Researcher: A lone cysteine sits on an arginine-flanked strand of our target, a helix-turn-helix domain protein from Planctomycetia.

The target sequence is: MQNQARSNVLLVNAREAATMLAVSPRKLWAMTFEETPSLPYVRCGRLVRYSPNDLRRWIDVQRKGGDNDE

The starting antibody Fv is: VH: QVQLQESGPGLVKPSETLSVTCTVSGGSVTNVLYYWGWIRQPPGKGLEWIGSIFSGGETHYNPSLKSRVTISVDTSKNQFSLKLSSVTAADTAVYYCARQALEVVIGGKSTIPEDAGHWGQGTLVTVSS VL: DIQMTQSPSTLSASVGDSVTITCRASQSVYDYLAWYQQKPGKAPKLLIYKASSLQSGVPSRFSGSGSGTEFTLTISSLQPDDFATYYCQQDDDFPFTFGQGTKLEIK

The two are predicted to dock like this:
Amino acid sequence: MQNQARSNVLLVNAREAATMLAVSPRKLWAMTFEETPSLPYVRCGRLVRYSPNDLRRWIDVQRKGGDNDE
Amino acid sequence: QVQLQESGPGLVKPSETLSVTCTVSGGSVTNVLYYWGWIRQPPGKGLEWIGSIFSGGETHYNPSLKSRVTISVDTSKNQFSLKLSSVTAADTAVYYCARQALEVVIGGKSTIPEDAGHWGQGTLVTVSS
Amino acid sequence: DIQMTQSPSTLSASVGDSVTITCRASQSVYDYLAWYQQKPGKAPKLLIYKASSLQSGVPSRFSGSGSGTEFTLTISSLQPDDFATYYCQQDDDFPFTFGQGTKLEIK
């Protein structure tokens, strides 16, 4: 059964994203802007937000195949 | 195809509250890839950004208007609205609503939805005694 | 607030000419700069976003360039349909301010 759940997906701010990933805000910033592979993010002006679904997918990629050297 | 349509009072008396509503069709006000804004243009003059509202209800307002402005969303009607209190003749303008795309960055690569910005046709609101 | 200054205020040109409109920001806005076209009695229409990216459906004779504090909109091979007022807007930091506009008049 499929409903409109995708239209209810919310964005979270950096503090909330850091809490979800169990990292410090400084580490979240580094994961977003300094490290590779970088966290996906959404931007308007200086406002930075994160999709929990994108973060979950990013984590899954790191666990299953993100360590592949080639 | 998204469409945005402003509706408002046409005429508002000084010191009262101006209220304009934007009805969205062909898309959803809850779409997280977009944010929703109000812009105004006094007759014969330039454009002034009033404010924007993001999914989840976060708002940002032009400091020049901040104490007088409220932007809100009614998800059940797929609308977002502007209220501007304590109006004067200086608030006479065409009021536009707009949907604007957020920039999505994945792996350092920036993407923006195909329709990066879409505006309604505007509605004139005159403030007069 | 980031001030956006356009030049010239008015520009006259003939069909077939190429013209350039300049937008200057009071501080760096990186590449977060949009260009709009507005015809009399109509709503503004987005032409260029993120300094140089062309909005869907906009003719390729429109192009944007620049970063930081200096930006240009170039219209090559002017058509009669290009008579309009043009605005830049920065979307780097709130409030998202507009330039004062440039009126393009066709001789």

Modeller: The structures and binding effects here, however plausible, are only predictions. HC and LC mark the antibody's heavy and light chains, each numbered sequentially. The starting Fv has no reliable placement on the target. It is our first reference, meaning the best design so far, on which each mutant is built and against which it is judged.

Researcher: What does HC Val105→Tyr do in CDR-H3?

Modeller: It is predicted to be neutral. With either side chain the Fv finds no settled position, so there are no contacts to interpret, and the reference stays.

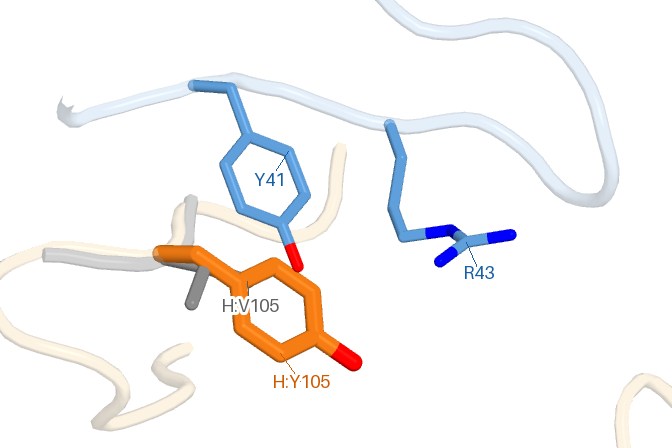
HC Val105→Tyr with target Tyr41 and Arg43, showing the old side chain in gray, the new in orange and target residues in blue. Here and below, any dashes link polar atoms that lie close in one sampled model; the text goes by what most predictions agree on, which may be fewer bonds.

Researcher: And LC Asp92→Tyr, in CDR-L3?

Modeller: Predicted affinity increases greatly, and this mutant becomes the reference. A defined complex emerges, with LC Tyr92 lying against target Gly45 and Arg46 and making a backbone-to-backbone hydrogen bond with Arg46. Glycine leaves the loop's backbone exposed, which plausibly suits a broad, flat ring.

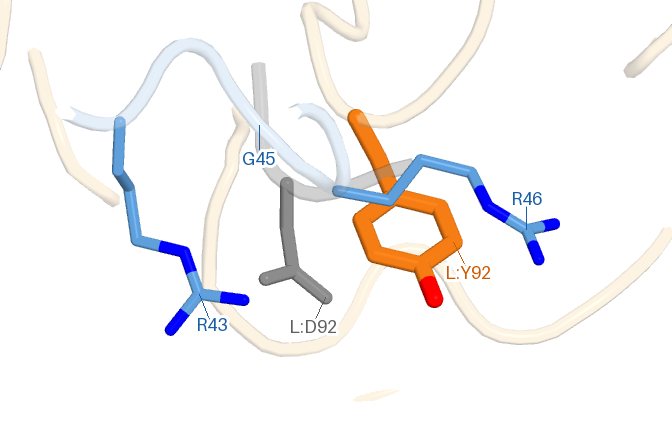
LC Asp92→Tyr with target Arg43, Gly45 and Arg46.

Researcher: What about LC Tyr92→Gln?

Modeller: The modelled interface deteriorates sharply. The contacts with target Gly45 and Arg46 give way to an uncertain placement. Glutamine has the same backbone atoms to offer, so the ring's packing probably holds that hydrogen bond in place. Tyrosine stays.

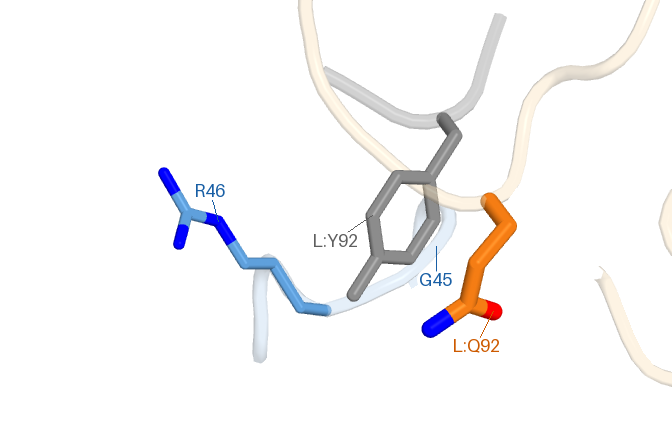
LC Tyr92→Gln with target Gly45 and Arg46.

Researcher: How does HC Val105→Leu fare together with LC Phe96→Gly?

Modeller: The mutant is predicted to bind worse and is dropped. HC Leu105 keeps valine's backbone hydrogen bond and packing with target Tyr41, and also reaches Arg43. In CDR-L3, glycine gives up the phenylalanine's contact with target Cys44. Uncovering that nonpolar side chain is the likelier cost, though neither change is isolated.

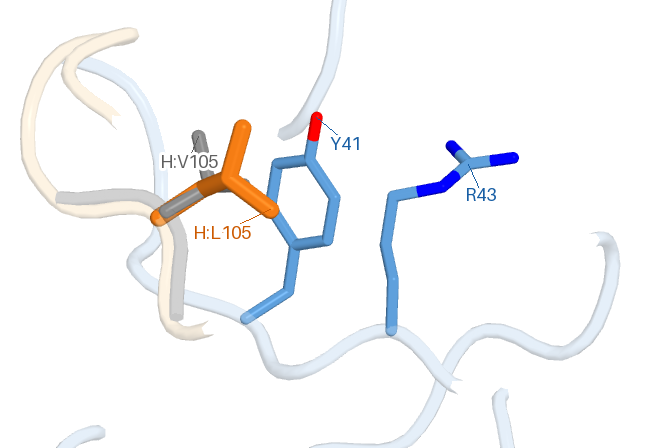
HC Val105→Leu with target Tyr41 and Arg43.

Researcher: What happens with HC Val104→Leu?

Modeller: Predicted binding is essentially unchanged. Valine only grazes target Tyr41, while the longer leucine rests against Val42. That nonpolar contact brings no evident gain, so valine remains.

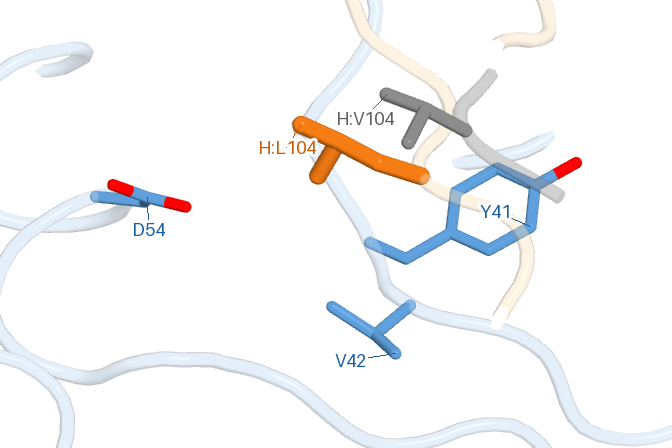
HC Val104→Leu with target Tyr41, Val42 and Asp54.

Researcher: And LC Tyr92→Glu?

Modeller: It is predicted to be strongly deleterious. The grip on target Gly45 and Arg46 goes, and the Fv again lacks a dependable position. An acid might seem a good partner for arginine, but both aspartate and glutamate fare poorly here, suggesting that packing matters more than charge. The reference stands.

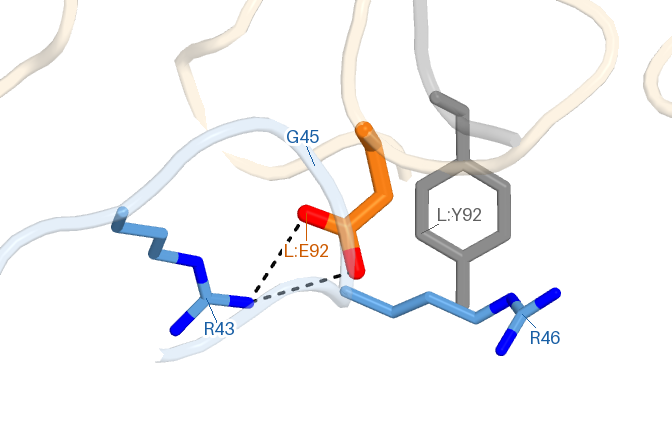
LC Tyr92→Glu with target Arg43, Gly45 and Arg46.

Researcher: What of HC Tyr35→Trp with HC Gly56→Thr?

Modeller: Predicted affinity decreases, so neither is kept. In CDR-H1, tryptophan meets target Cys44 as tyrosine does. In CDR-H2, threonine presses against target Leu10 and Leu11, where glycine only skims Asn8 and Leu10, and HC His60 gains contact with target Leu47. These added contacts don't explain the loss, and either change could be responsible.

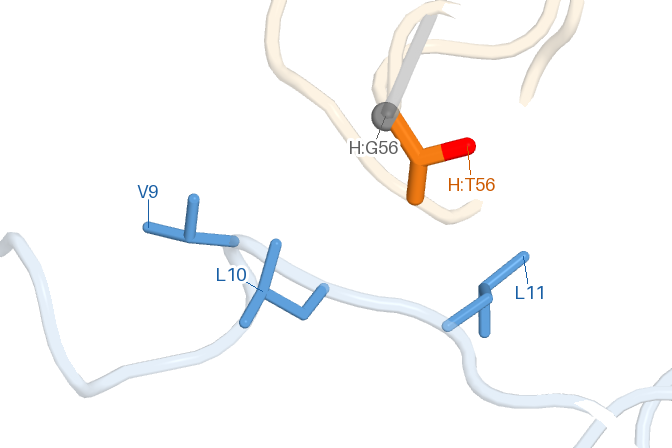
HC Gly56→Thr with target Val9, Leu10 and Leu11, the old binder laid onto the new pose.

Researcher: How about HC Asn31→Asp with HC Val32→Ser, in CDR-H1?

Modeller: The modelled interface improves, and both changes enter the reference. HC position 31 has no lasting target contact with either residue. HC Val32 leans on target Leu10, whereas serine just brushes Leu11. The contacts don't account for the gain. A more polar, acidic loop may suit this arginine-rich target, but neither change can be credited alone.

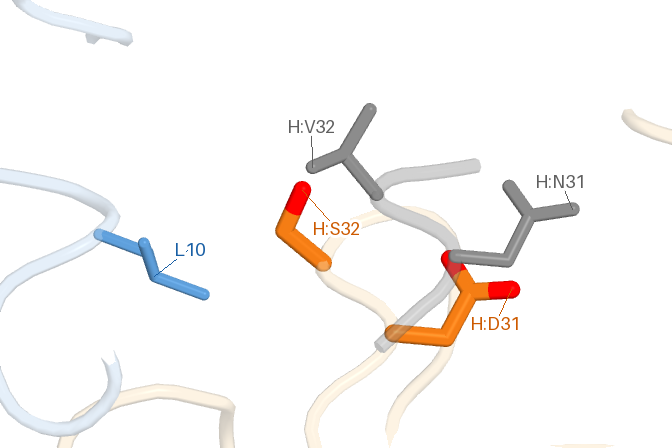
HC Val32→Ser and HC Asn31→Asp with target Leu10.

Researcher: What does HC Ser55→Phe do in CDR-H2?

Modeller: Predicted binding is reduced, and serine stays. Serine hardly reaches target Leu10, while phenylalanine sits against both Asn8 and Leu10. The extra contact evidently doesn't help, and the cause of the loss is unclear.

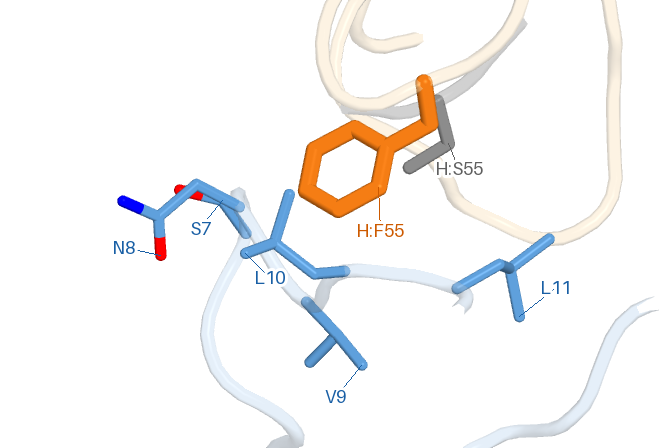
HC Ser55→Phe with target Ser7, Asn8, Val9, Leu10 and Leu11.

Researcher: And LC Tyr32→Met, in CDR-L1?

Modeller: This change is predicted to be neutral and is not adopted. Tyrosine hydrogen-bonds to target Arg43 and covers Gly45. Methionine loses the bond but lies along both residues, and HC His60 picks up target Leu47. The new packing may offset the lost bond.

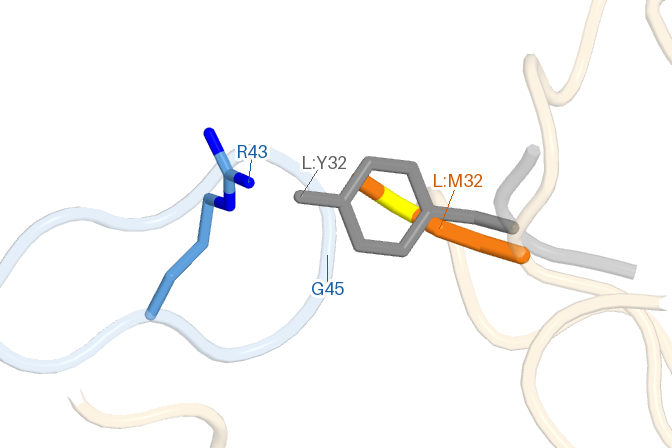
LC Tyr32→Met with target Arg43 and Gly45.

Researcher: What about LC Tyr92→Ile?

Modeller: The mutant is predicted to bind worse, so tyrosine is retained. Isoleucine preserves the packing against target Gly45 and Arg46, along with the backbone hydrogen bond. Nonpolar bulk seems enough to hold the complex together, unlike glutamine or the acids, but a flat ring probably fits this loop better than a branched chain.

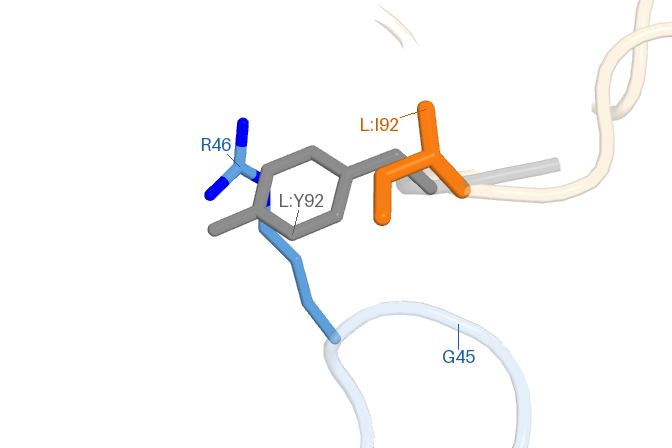
LC Tyr92→Ile with target Gly45 and Arg46.

Researcher: How does HC Gly56→Asp fare with HC Val104→Ile?

Modeller: Predicted affinity decreases steeply, and the pair is discarded. Aspartate comes into slight contact with target Leu11 and Arg49, where glycine has no persistent partner. Isoleucine, like valine, only grazes target Tyr41 and Val42, while HC Ile106 gains contact with target Pro40. The contacts reveal no clear cause. Both mutants replacing HC Gly56 lose ground, so its small size or flexibility may matter, but each carries another change.

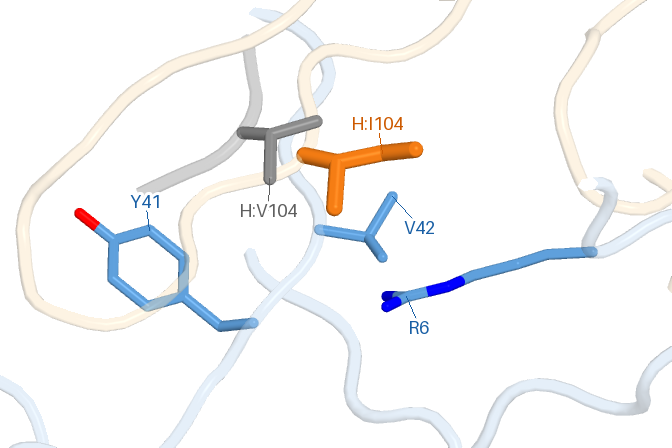
HC Val104→Ile with target Arg6, Tyr41 and Val42.

Researcher: And LC Phe96→Tyr?

Modeller: Predicted binding is greatly reduced, so phenylalanine stays. Both rings contact target Cys44, and the only chemical difference is a hydroxyl. It may crowd the site or be buried without a partner, though the contacts don't establish either. Together with the glycine mutant, this suggests a need for a snug, nonpolar ring.

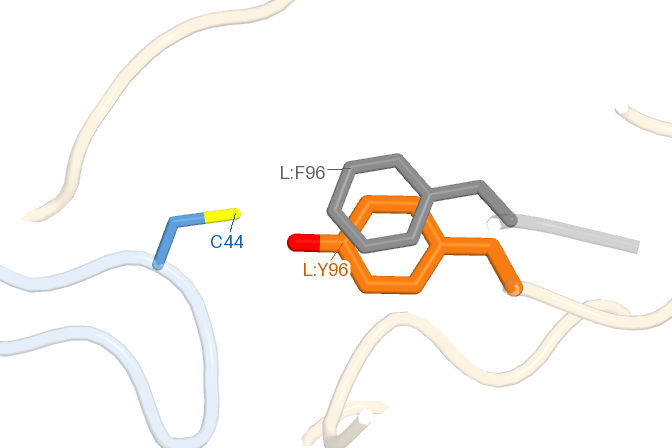
LC Phe96→Tyr with target Cys44.

Researcher: What happens with LC Asp93→Gln, in CDR-L3?

Modeller: Predicted affinity stays about level, and the reference keeps aspartate. Its salt bridge with target Arg46 becomes a hydrogen bond, while the packing against that arginine persists. A neutral polar partner appears sufficient here.

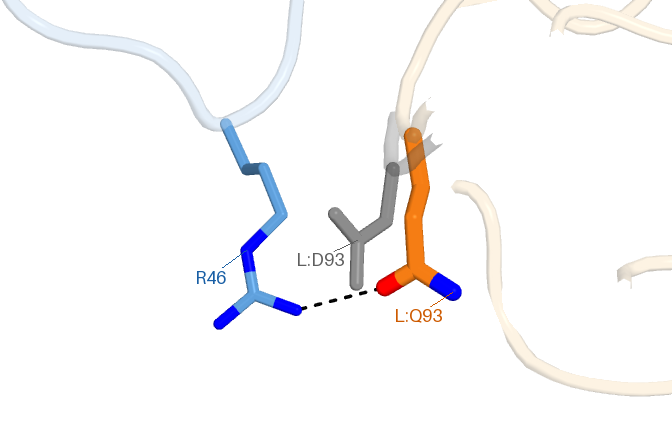
LC Asp93→Gln with target Arg46.

Researcher: What about LC Tyr32→Asp?

Modeller: It is predicted to be beneficial and joins the reference. Tyrosine's hydrogen bond to target Arg43 and its contact with Gly45 are exchanged for a salt bridge with Arg43. HC Glu103 also gains a salt bridge to that arginine, and HC Ser32 a hydrogen bond to the backbone of target Val9. LC Lys50 now lies near Arg43, a potential repulsion that the acids may soften. Since methionine makes little predicted difference here, negative charge is the likely advantage.

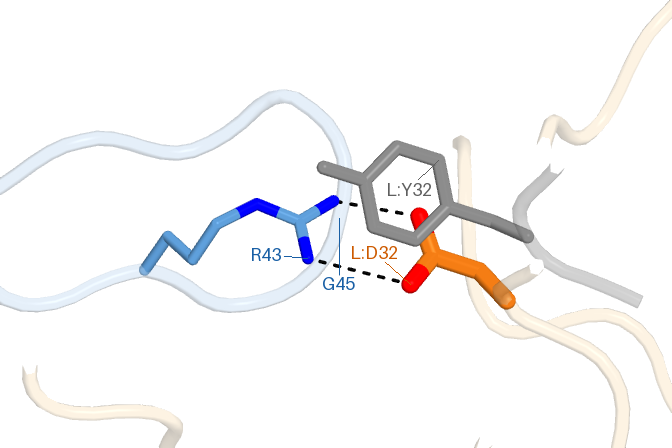
LC Tyr32→Asp with target Arg43 and Gly45.

Researcher: And HC Leu33→Thr with LC Asp91→Asn?

Modeller: The pair is predicted to be neutral and is left out. HC position 33 stays without a regular target contact, and LC position 91 only skims target Cys44 and Gly45 either way. HC Val104 gains packing with target Val42, while HC Ser32 loses its hydrogen bonds to the backbone of target Arg6 and Val9. Those shifts may cancel, or simply matter little.

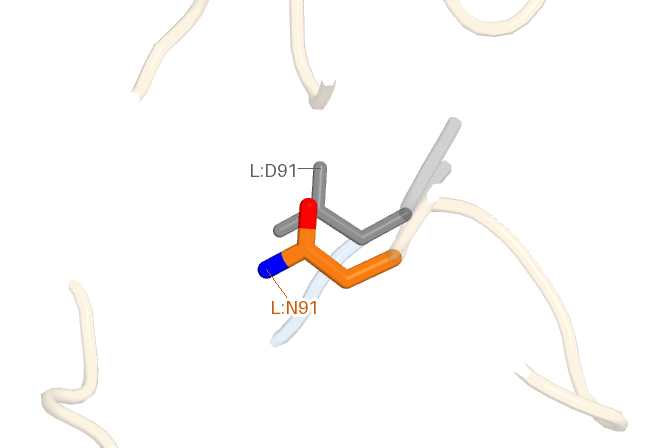
LC Asp91→Asn, with no target residue near enough to be drawn.

Researcher: What does HC Ser55→Phe do in the present reference?

Modeller: Predicted binding is about unchanged this time, and serine remains. Serine lightly touches target Val9 and Leu10, and phenylalanine is just as loosely placed by Leu10 and Arg49. HC Ser32 again loses its bonds to the target backbone. The same change can evidently have different effects in different backgrounds, although the ring helps in neither.

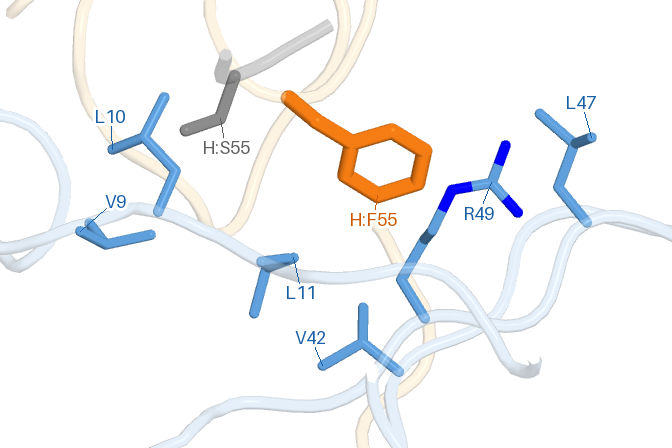
HC Ser55→Phe with target Val9, Leu10, Leu11, Val42, Leu47 and Arg49.

Researcher: Which design is best overall?

Modeller: The one carrying LC Asp92→Tyr, LC Tyr32→Asp, HC Asn31→Asp and HC Val32→Ser. It is predicted to bind far better than the start, with moderate confidence in the modelled interface.

Its sequence is: VH: QVQLQESGPGLVKPSETLSVTCTVSGGSVTDSLYYWGWIRQPPGKGLEWIGSIFSGGETHYNPSLKSRVTISVDTSKNQFSLKLSSVTAADTAVYYCARQALEVVIGGKSTIPEDAGHWGQGTLVTVSS VL: DIQMTQSPSTLSASVGDSVTITCRASQSVYDDLAWYQQKPGKAPKLLIYKASSLQSGVPSRFSGSGSGTEFTLTISSLQPDDFATYYCQQDYDFPFTFGQGTKLEIK

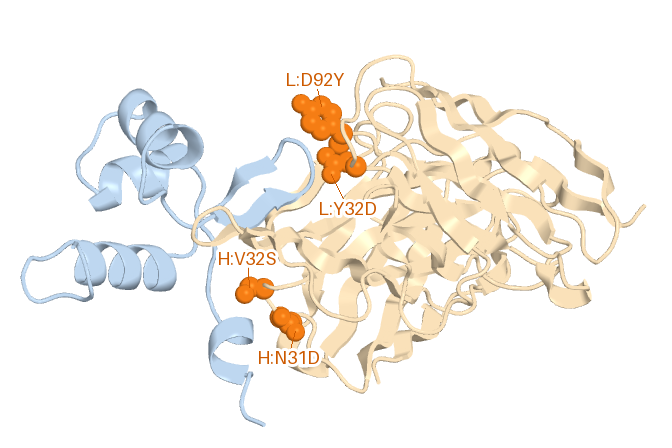
The whole final complex, with the target in pale blue, the binder in pale orange and side chains that differ from the start as orange spheres.

Researcher: So what does this target want from a binder?

Modeller: The predictions favor a grip on the target's stretch from Tyr41 to Arg49. Its Gly45–Arg46 loop prefers tyrosine at LC position 92, with a polar neighbor at LC position 93. Target Arg43 favors acids, supplied by LC Asp32 and HC Glu103, and target Arg49 pairs with HC Glu58.

Target Cys44 sits among aromatic and nonpolar side chains: LC Phe96 and HC Tyr35, Phe54 and Leu102. HC Phe54 and LC Phe94 cover target Leu47, while the backbones of HC Glu103 and Val105 hydrogen-bond to the target strand at Arg43 and Tyr41. Of these positions, HC 54, 58, 102 and 103 and LC 94 are never varied, so their roles rest on the model alone. Near the target's N-terminus, the polar HC Asp31 and Ser32 are favored as a pair, though the serine's hydrogen bonds appear dispensable.

The predictions argue against acids or glutamine at LC position 92, a hydroxyl on LC Phe96 and, less certainly, replacing HC Gly56. Extra bulk at HC positions 55 and 104 brings no predicted gain, even where it adds contact.